# Fitting a helical minibinder to a bacterial CBS domain protein

Our target was a bacterial protein containing CBS domains, and our binder was a helical miniprotein of 79 residues.

The site was largely helical. Hydrophobic patches lay under the binder's first helix, while its second helix met a mixture of nonpolar side chains, charges and exposed backbone. All the structures and outcomes you will see came from computational prediction, and real binding may differ.

Target sequence: MKVVELMNKNVVTCHPSEKLNIILNKLELFKIAGMPVVDKGKLVGIISQSDILKGLKSGAIGDISVADVMTADVITVSPTESAVLVAKIMIEKHVNRIPIMDNEKLVGIVTRGDIIKAVAECG

Starting binder: DPELRRLAARIARQQRERALRFVGRIMRYLASLSPEERRRYAGRFKRLMKNLFRESGLDEDEIDEEFDRFLKELAERNQ

Predicted structure:
Amino acid sequence: MKVVELMNKNVVTCHPSEKLNIILNKLELFKIAGMPVVDKGKLVGIISQSDILKGLKSGAIGDISVADVMTADVITVSPTESAVLVAKIMIEKHVNRIPIMDNEKLVGIVTRGDIIKAVAECG
Amino acid sequence: DPELRRLAARIARQQRERALRFVGRIMRYLASLSPEERRRYAGRFKRLMKNLFRESGLDEDEIDEEFDRFLKELAERNQ
Repeated sequence: MKVVELMNKNVVTCHPSEKLNIILNKLELFKIAGMPVVDKGKLVGIISQSDILKGLKSGAIGDISVADVMTADVITVSPTESAVLVAKIMIEKHVNRIPIMDNEKLVGIVTRGDIIKAVAECG
Repeated sequence: DPELRRLAARIARQQRERALRFVGRIMRYLASLSPEERRRYAGRFKRLMKNLFRESGLDEDEIDEEFDRFLKELAERNQ
């Protein structure tokens, strides 16, 4: 099974300059727990609700930017890769979601829930 | 694919523990807030916990019962 067969193609993103209160709203509106960070068309990070919680403990959520708390070293895979590779990365690198990149273009995202769902569907 | 199935099982075991740890962190944060602030944010954080469970392949409806129990216990502590 290739990544392109299970990935979510409608990727919600944010900008490094956005404030965490806006990100909290996006997480609620789109019913997600994290999203890629994009600046000038390039993937520059990933932010999760764990990062939001850290921001809440540090001060006013409206004054803390995505750039202040995001993970800048983002692990990505190609849509042509195997779902096995994605599952291995999630386990080994302890990540919940992996942006899918095709020639430097963000084309999708895969979560741990997507891997579990794909296995539960009969082939 | 037997390999993908084995990895998904490892993911599921790992993810339940991680998700429960996050829920615990949220509940501890809410407990540190004033009753007024807690009432203001409780619903928002419940939704975040449900989003995490959904993305983790867990049953998000488990959050409803656990969260409601937690709020009841906090109210009893304050009397």

A script chose the substitutions, always making them in the binder and always on the best design so far.

## The start of helix 1 and its partners on helix 2

We began with Asp1→Trp/Leu7→Met/Leu52→Phe. Leu7 lay against the target's Val84, Ala87, Lys88 and Ile91, while Asp1 grazed its Val84, and Leu52 its Ala33 and Gln49. Predicted binding was unchanged, so we kept the starting binder. Trp1 reached the target's Met1 and Cys122, Met7 held only Ala87 and Ile91, and Phe52 stayed loosely engaged. Gains and losses may have cancelled.

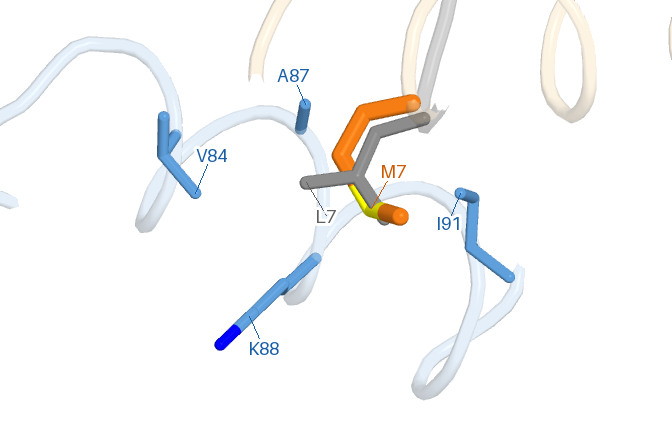
Leu7→Met beside the target's Val84, Ala87, Lys88 and Ile91, with the old side chain gray, the new one orange and target residues blue. In every panel, a dashed line is a polar contact in that particular model; the text follows the consensus of the predictions, so the two can differ.

Next came Leu7→His/Ala8→Val/Ala12→Asn. Beside Leu7 and its patch, Ala8 rested on the target's Val119 and Ala12 brushed its Ile116. This design was predicted to bind more weakly. Val8 and Asn12 both met Ile116, but His7 retained only Lys88. A polar ring probably suited that greasy patch poorly, although crowding at position 8 could also have contributed.

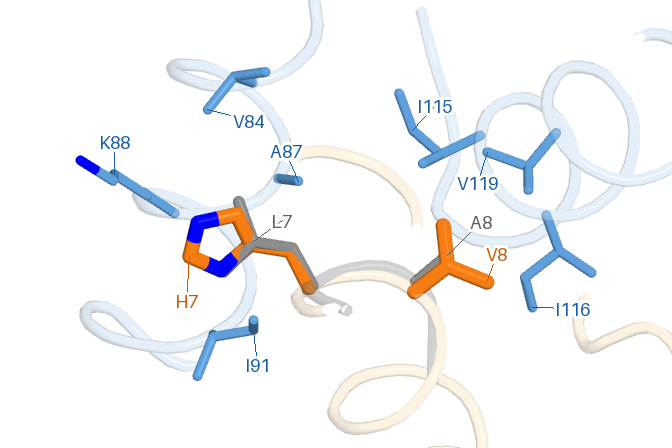
Leu7→His/Ala8→Val with the target's Val84, Ala87, Lys88, Ile91, Ile116 and Val119.

Ala8→Lys/Arg44→Met changed both helices. Ala8 touched the target's Val119; Arg44 lay along its Leu24 and Glu28, with a hydrogen bond to Asn25 and a salt bridge to Glu28. Predicted binding was sharply reduced. Met44 kept only Leu24, and Lys8 brought a charged side chain against Ile116 and Val119. Either the lost polar bonds or the awkwardly placed charge could have been responsible.

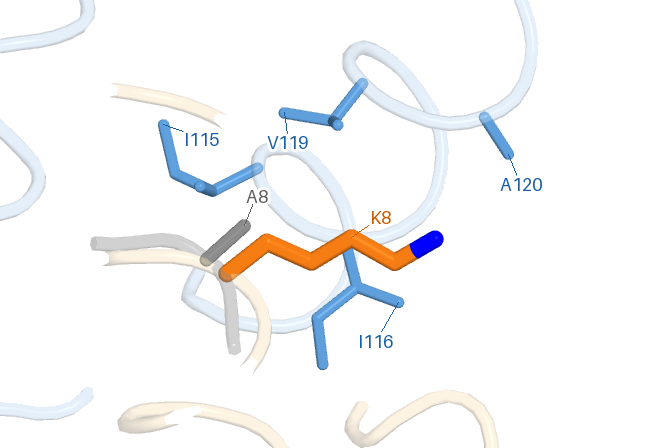
Ala8→Lys near the target's Ile115, Ile116, Val119 and Ala120.

## Around the target's Gln49 and Leu53

Consider Phe22→Leu/Arg25→Met/Gly57→Lys. Phe22 covered the target's Gln49 and Ser50, Arg25 touched its Leu53 close to the like charge of its Lys57, and Gly57, in a binder loop, skimmed its Gly113 and Ile116. The modelled interface was no better or worse. Leu22 gave up Gln49, Met25 kept Leu53 without the repulsion, and the new lysine settled against Gly113 and Ile116. These looked like small trades.

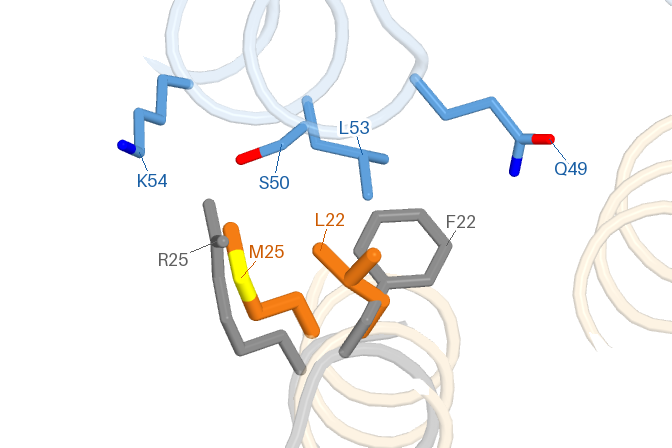
Phe22→Leu/Arg25→Met with the target's Gln49, Ser50, Leu53 and Lys54.

Phe22→Leu/Asn51→Asp repeated that change over Gln49 and Ser50, and replaced a helix 2 asparagine that touched the target's Lys31 and hydrogen-bonded to its Leu27 backbone. The pair was predicted to weaken binding. Leu22 met Ser50 and Leu53, but Asp51 found no lasting partner. Since Leu22 had just been tolerated, suspicion fell on aspartate, which cannot donate a hydrogen bond to a backbone carbonyl as asparagine can.

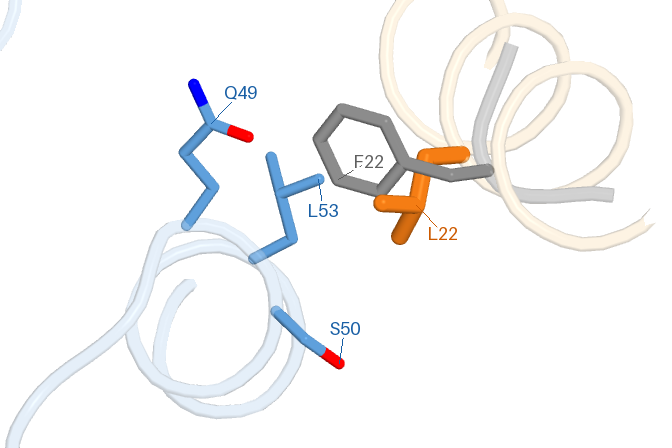
Phe22→Leu beside the target's Gln49, Ser50 and Leu53.

In Tyr29→Trp/Arg54→Trp, the tyrosine had rested on the target's Leu53 and Leu56, and the arginine had only grazed its Lys31. Predicted binding held steady. Trp29 covered the same leucines and Trp54 merely brushed Lys31 and Lys117, so the larger rings apparently found little new surface.

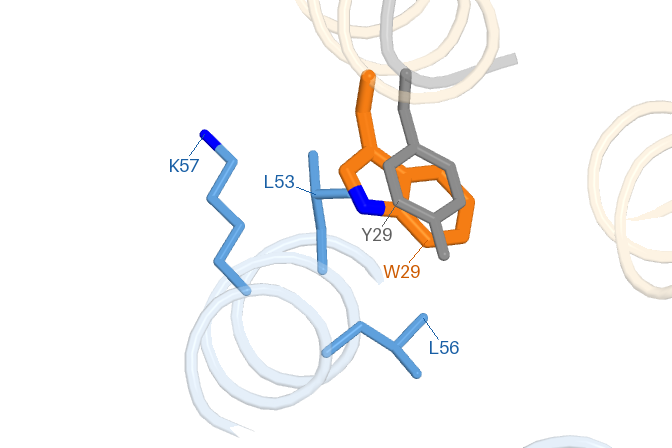
Tyr29→Trp with the target's Leu53, Leu56 and Lys57.

## Helix 1 along the target's Ile91, Arg112 and Val119

Arg10→Met/Gln14→Ile replaced a residue lying on the target's Ile91 and another hydrogen-bonded to its Arg112. Predicted binding was unchanged. Both new side chains contacted Ile91, and that nonpolar contact may have made up for the missing bond.

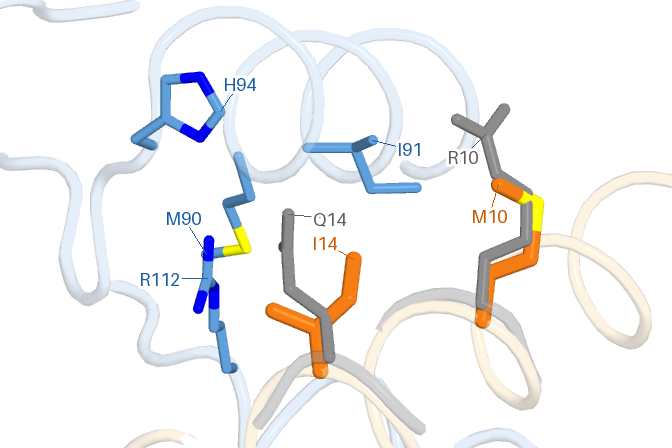
Arg10→Met/Gln14→Ile near the target's Met90, Ile91, His94 and Arg112.

With Arg5→Gln/Ala8→Leu, both original residues had leaned on the target's Val119. The modelled interface deteriorated. Gln5 nearly let go, and Leu8 reached Ile116 as well as Val119, while the binder's Leu7 lost Val84 and its Ile11 lost Met90. Valine, lysine and leucine at position 8 had now all accompanied weaker predictions. Perhaps bulk there displaced the helix, though none was tested alone.

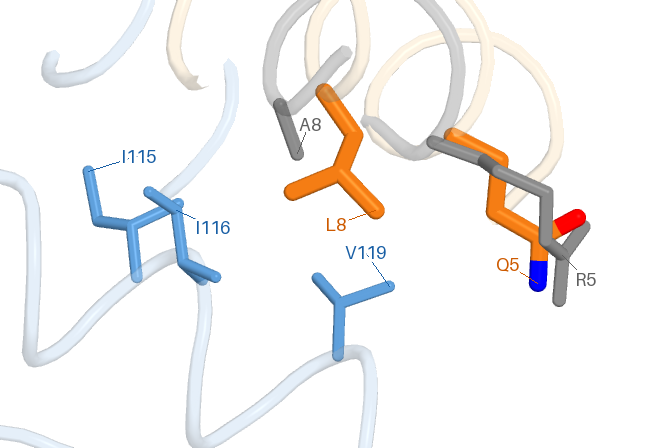
Arg5→Gln/Ala8→Leu with the target's Ile115, Ile116 and Val119.

## The end of helix 2 and the adjoining loop

Now take Gln15→Leu/Arg25→Tyr/Glu55→Val. Gln15 hydrogen-bonded to the target's Arg112, and Arg25 touched its Leu53. Glu55 lay against the target's Ile32, Ala33 and Thr111, salt-bridged Arg97 and bonded to the backbones of Ala33 and Gly113. Predicted binding stayed about level. Leu15 and Tyr25 kept nonpolar contact with Arg112 and Leu53 respectively, while Val55 made only glancing contacts. The glutamate's network apparently mattered less than it looked, unless the other changes compensated.

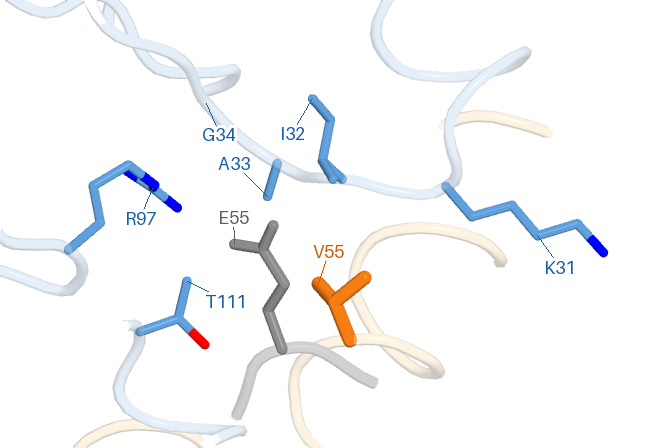
Glu55→Val among the target's Lys31, Ile32, Ala33, Arg97 and Thr111.

Tyr29→Trp/Glu55→Ala/Gly57→Ala altered the same glutamate, the tyrosine on the target's Leu53 and Leu56, and the glycine near its Gly113 and Ile116. Again, predicted binding was unchanged. Trp29 held Leu56, Ala57 met Ile116 and Lys117, and Ala55 kept just the main-chain bond to Gly113. This too suggested that the salt bridge to Arg97 was dispensable.

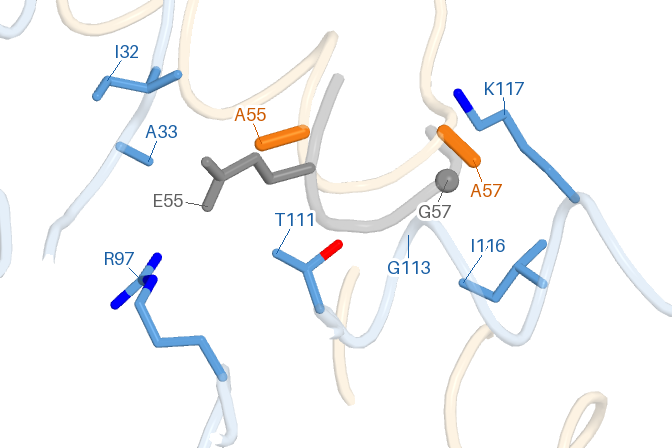
Glu55→Ala/Gly57→Ala with the target's Ala33, Arg97, Gly113, Ile116 and Lys117.

Then came Ile26→Ala/Leu52→Phe/Gly57→Gln. Ile26 sat on the target's Leu53, Leu52 grazed its Ala33 and Gln49, and Gly57 skimmed its Gly113 and Ile116. Predicted binding was improved, and this became the best design so far. Gln57 lay against Gly113 and Ile116, Phe52 lightly touched Ala33, Gln49 and Asn96, and Ala26 largely withdrew from Leu53. Added loop contact may have helped, or the smaller alanine may have let the helices settle. Phe52 and other residues at position 57 had appeared without benefit, so no single substitution could take the credit.

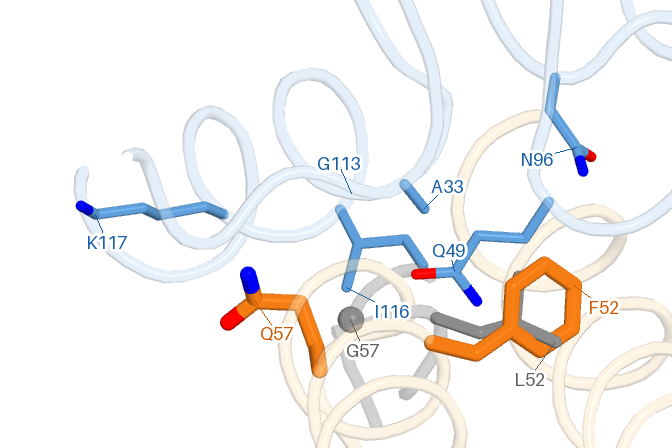
Leu52→Phe/Gly57→Gln with the target's Ala33, Gln49, Asn96, Gly113 and Ile116.

## The inner face of helix 1

On that background we saw Ile11→Phe/Phe22→Leu. Ile11 nestled among the target's Ala87, Met90, Ile91, Arg112, Ile115 and Ile116, and Phe22 covered its Gln49, Ser50 and Leu53. Predicted binding did not shift appreciably. Both replacements kept those partners, but the binder's Leu7 lost Lys88 and Ile91. The pocket seemed to accept a ring at some cost to neighboring contacts.

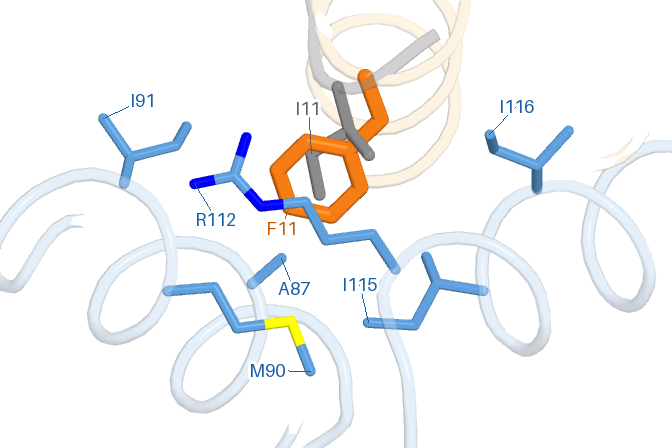
Ile11→Phe among the target's Ala87, Met90, Ile91, Arg112, Ile115 and Ile116.

Gln14→Glu/Tyr29→Trp changed the glutamine bonded to the target's Arg112 and the tyrosine on its Leu53 and Leu56. This design was predicted to bind more tightly, and both substitutions were carried forward. Glu14 formed a salt bridge with Arg112, and Trp29 extended to the target's Lys57. Elsewhere, the binder's Gln15 bonded to Asn96 and its Phe52 closed on Ala33 and Gln49. Trp29 had brought no gain before, which made the charge pair the likelier cause, though it was not isolated.

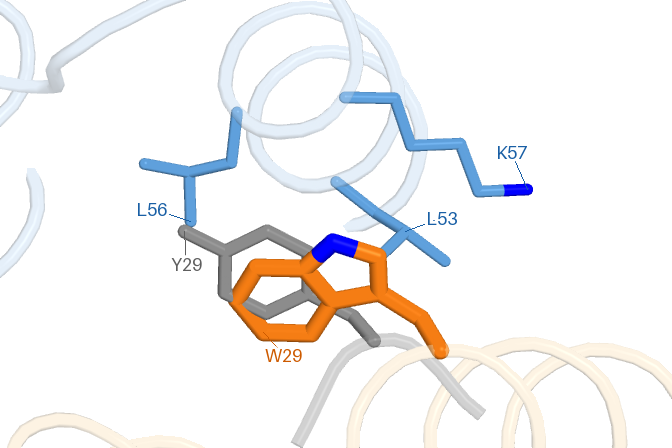
Tyr29→Trp beside the target's Leu53, Leu56 and Lys57.

Ile11→Phe/Arg28→Glu/Asn78→Glu followed. Ile11 now touched the target's Ala87, Ile91, Arg112 and Ile116; the other two residues had no stable partner. The modelled interface was about as good as before. Phe11 added Met90 and Ile115, but again the binder's Leu7 lost Lys88 and Ile91, probably offsetting the gain. The binder's new Glu28 only grazed the target's Lys57, and Glu78 stayed clear.

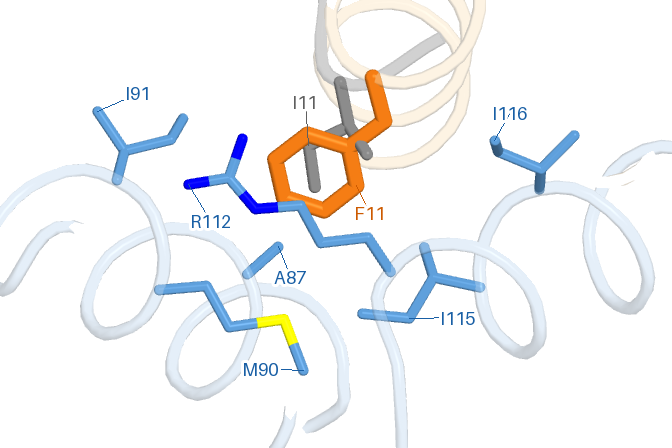
Ile11→Phe with the target's Ala87, Met90, Ile91, Arg112, Ile115 and Ile116.

Asp1→Ser/Ile11→Gln/Arg18→Gln changed the same pocket residue, an aspartate grazing the target's Val84, and an arginine that bonded to its Asn96 while lying against the like-charged Arg112. Predicted binding was reduced. Ser1 still grazed Val84, Gln18 kept Asn96, and Gln11 bonded to Arg112 and the Ala87 backbone. Those new bonds probably failed to repay the cost of burying an amide in a mostly hydrophobic pocket.

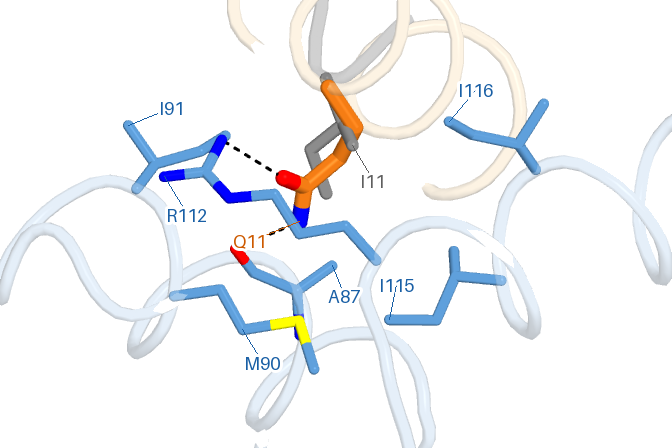
Ile11→Gln near the target's Ala87, Met90, Ile91, Arg112 and Ile116.

In Arg5→Ile/Leu7→Phe/Glu55→Gln, Arg5 had touched the target's Val119, Leu7 its Ala87, Lys88 and Ile91, and Glu55 its Thr111, with a salt bridge to Arg97. The combination was predicted to weaken binding. Ile5 kept Val119, Phe7 exchanged Ala87 for Val84, and Gln55 turned to the backbones of Lys31 and Ala33. Because losing that salt bridge had been tolerated earlier, a poorer fit at position 5 or 7 seemed more likely.

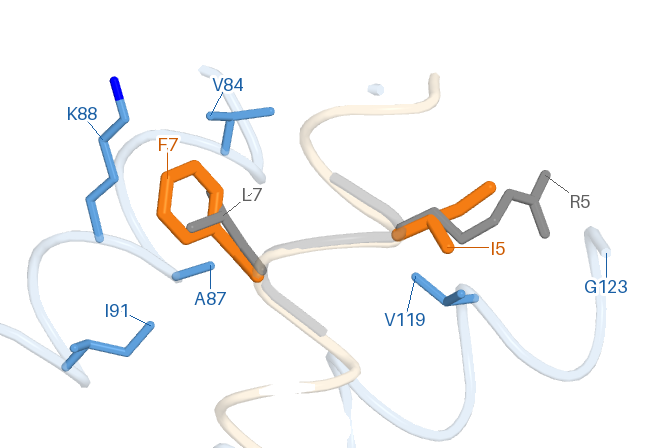
Arg5→Ile/Leu7→Phe with the target's Val84, Ala87, Lys88, Ile91 and Val119.

## Around the target's Leu24 and Glu28

Tyr41→Ile/Arg44→Ser altered helix 2, where Tyr41 rested on the target's Ile61 and Arg44 engaged its Leu24, Asn25 and Glu28. The modelled interface deteriorated badly. Ile41 moved to Leu56, and Ser44 hardly reached the target. The binder's Arg47 picked up Leu24 and Asn25, but apparently could not replace a long, charged side chain at position 44.

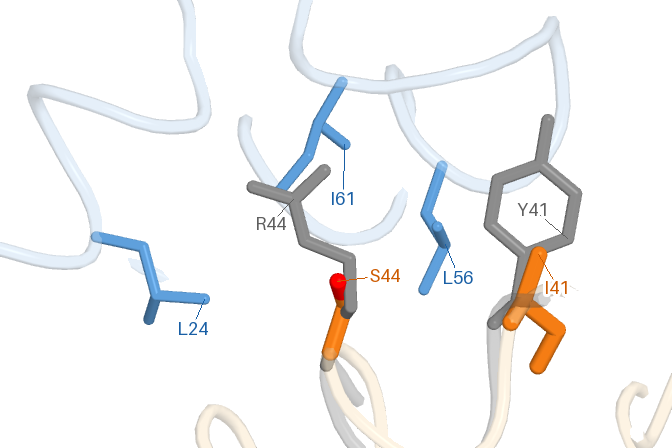
Tyr41→Ile/Arg44→Ser with the target's Leu24, Leu56 and Ile61, the old binder laid onto the new pose.

Arg18→His/Arg47→Gln replaced one arginine touching the target's Asn96 and Arg112, and another salt-bridged to its Glu28. Predicted binding was unchanged. His18 only brushed Ser50, and Gln47 only brushed Glu28. Arg44 still paired with that glutamate, perhaps making Arg47 redundant, and relief of repulsion from Arg112 may have balanced the other losses.

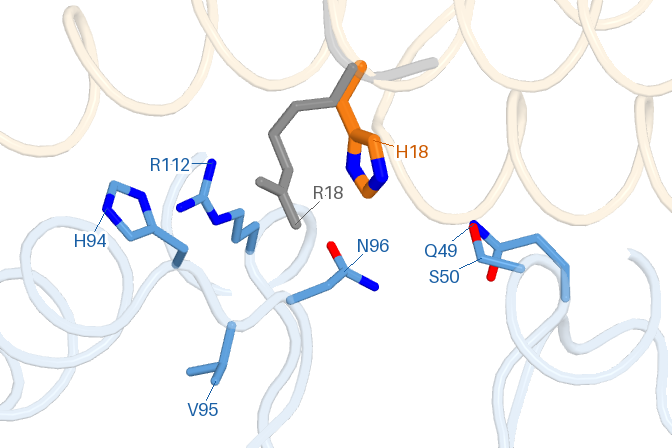
Arg18→His near the target's Gln49, Ser50, Asn96 and Arg112.

Leu7→Pro/Arg44→Phe changed the leucine on the target's Ala87, Lys88 and Ile91, and the arginine on its Leu24, Asn25 and Glu28. This design was predicted to bind far more weakly. Phe44 found Leu24, Ile52, Leu56 and Ile61 but made no polar bonds. Pro7 held only Ala87, and the binder's Glu3 and Arg5 lost their contacts. Proline probably disrupted the helix, adding to the likely cost of removing Arg44.

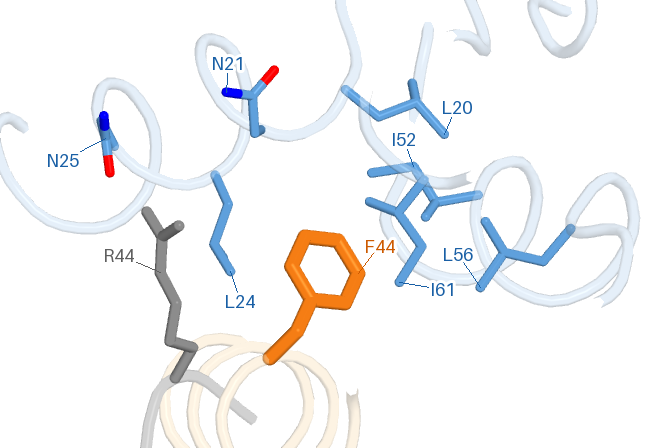
Arg44→Phe among the target's Leu24, Asn25, Ile52, Leu56 and Ile61.

## What the target asked of a binder

The best design overall carried Gln14→Glu/Ile26→Ala/Tyr29→Trp/Leu52→Phe/Gly57→Gln. It was predicted to bind much more tightly than the starting binder, with a confidently modelled interface.

Its sequence was: DPELRRLAARIAREQRERALRFVGRAMRWLASLSPEERRRYAGRFKRLMKNFFRESQLDEDEIDEEFDRFLKELAERNQ

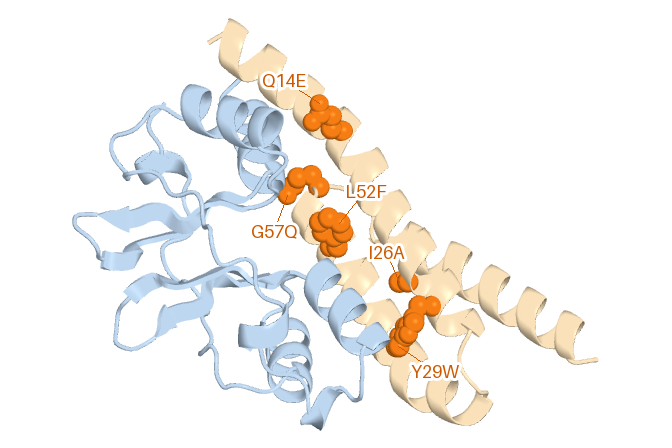
The whole final complex, with the target pale blue, the binder pale orange and side chains that differ from the start as orange spheres.

On helix 1, the predictions favored a nonpolar face against the target's Ala87, Ile91, Ile116 and Val119: leucine or methionine at binder position 7, alanine at 8, and isoleucine or phenylalanine at 11. They also favored glutamate at 14 opposite the target's Arg112, and an aromatic ring at 29 over its Leu53 and Leu56.

On helix 2, they most clearly favored Arg44, facing the target's Asn25 and Glu28, since every design lacking it fell steeply in predicted binding. Asn51 seemed useful as a donor to the target's backbone. Ala26, Phe52 and Gln57 were favored as a group, while binder positions 10, 18, 22, 25, 47 and 55 appeared more forgiving.

Substitutions always came in combinations, so these lessons remained inferences. With that caution, the predictions argued against replacing Arg5 or Arg44, and against histidine, phenylalanine or proline at 7, bulk at 8, a polar side chain at 11, and aspartate at 51.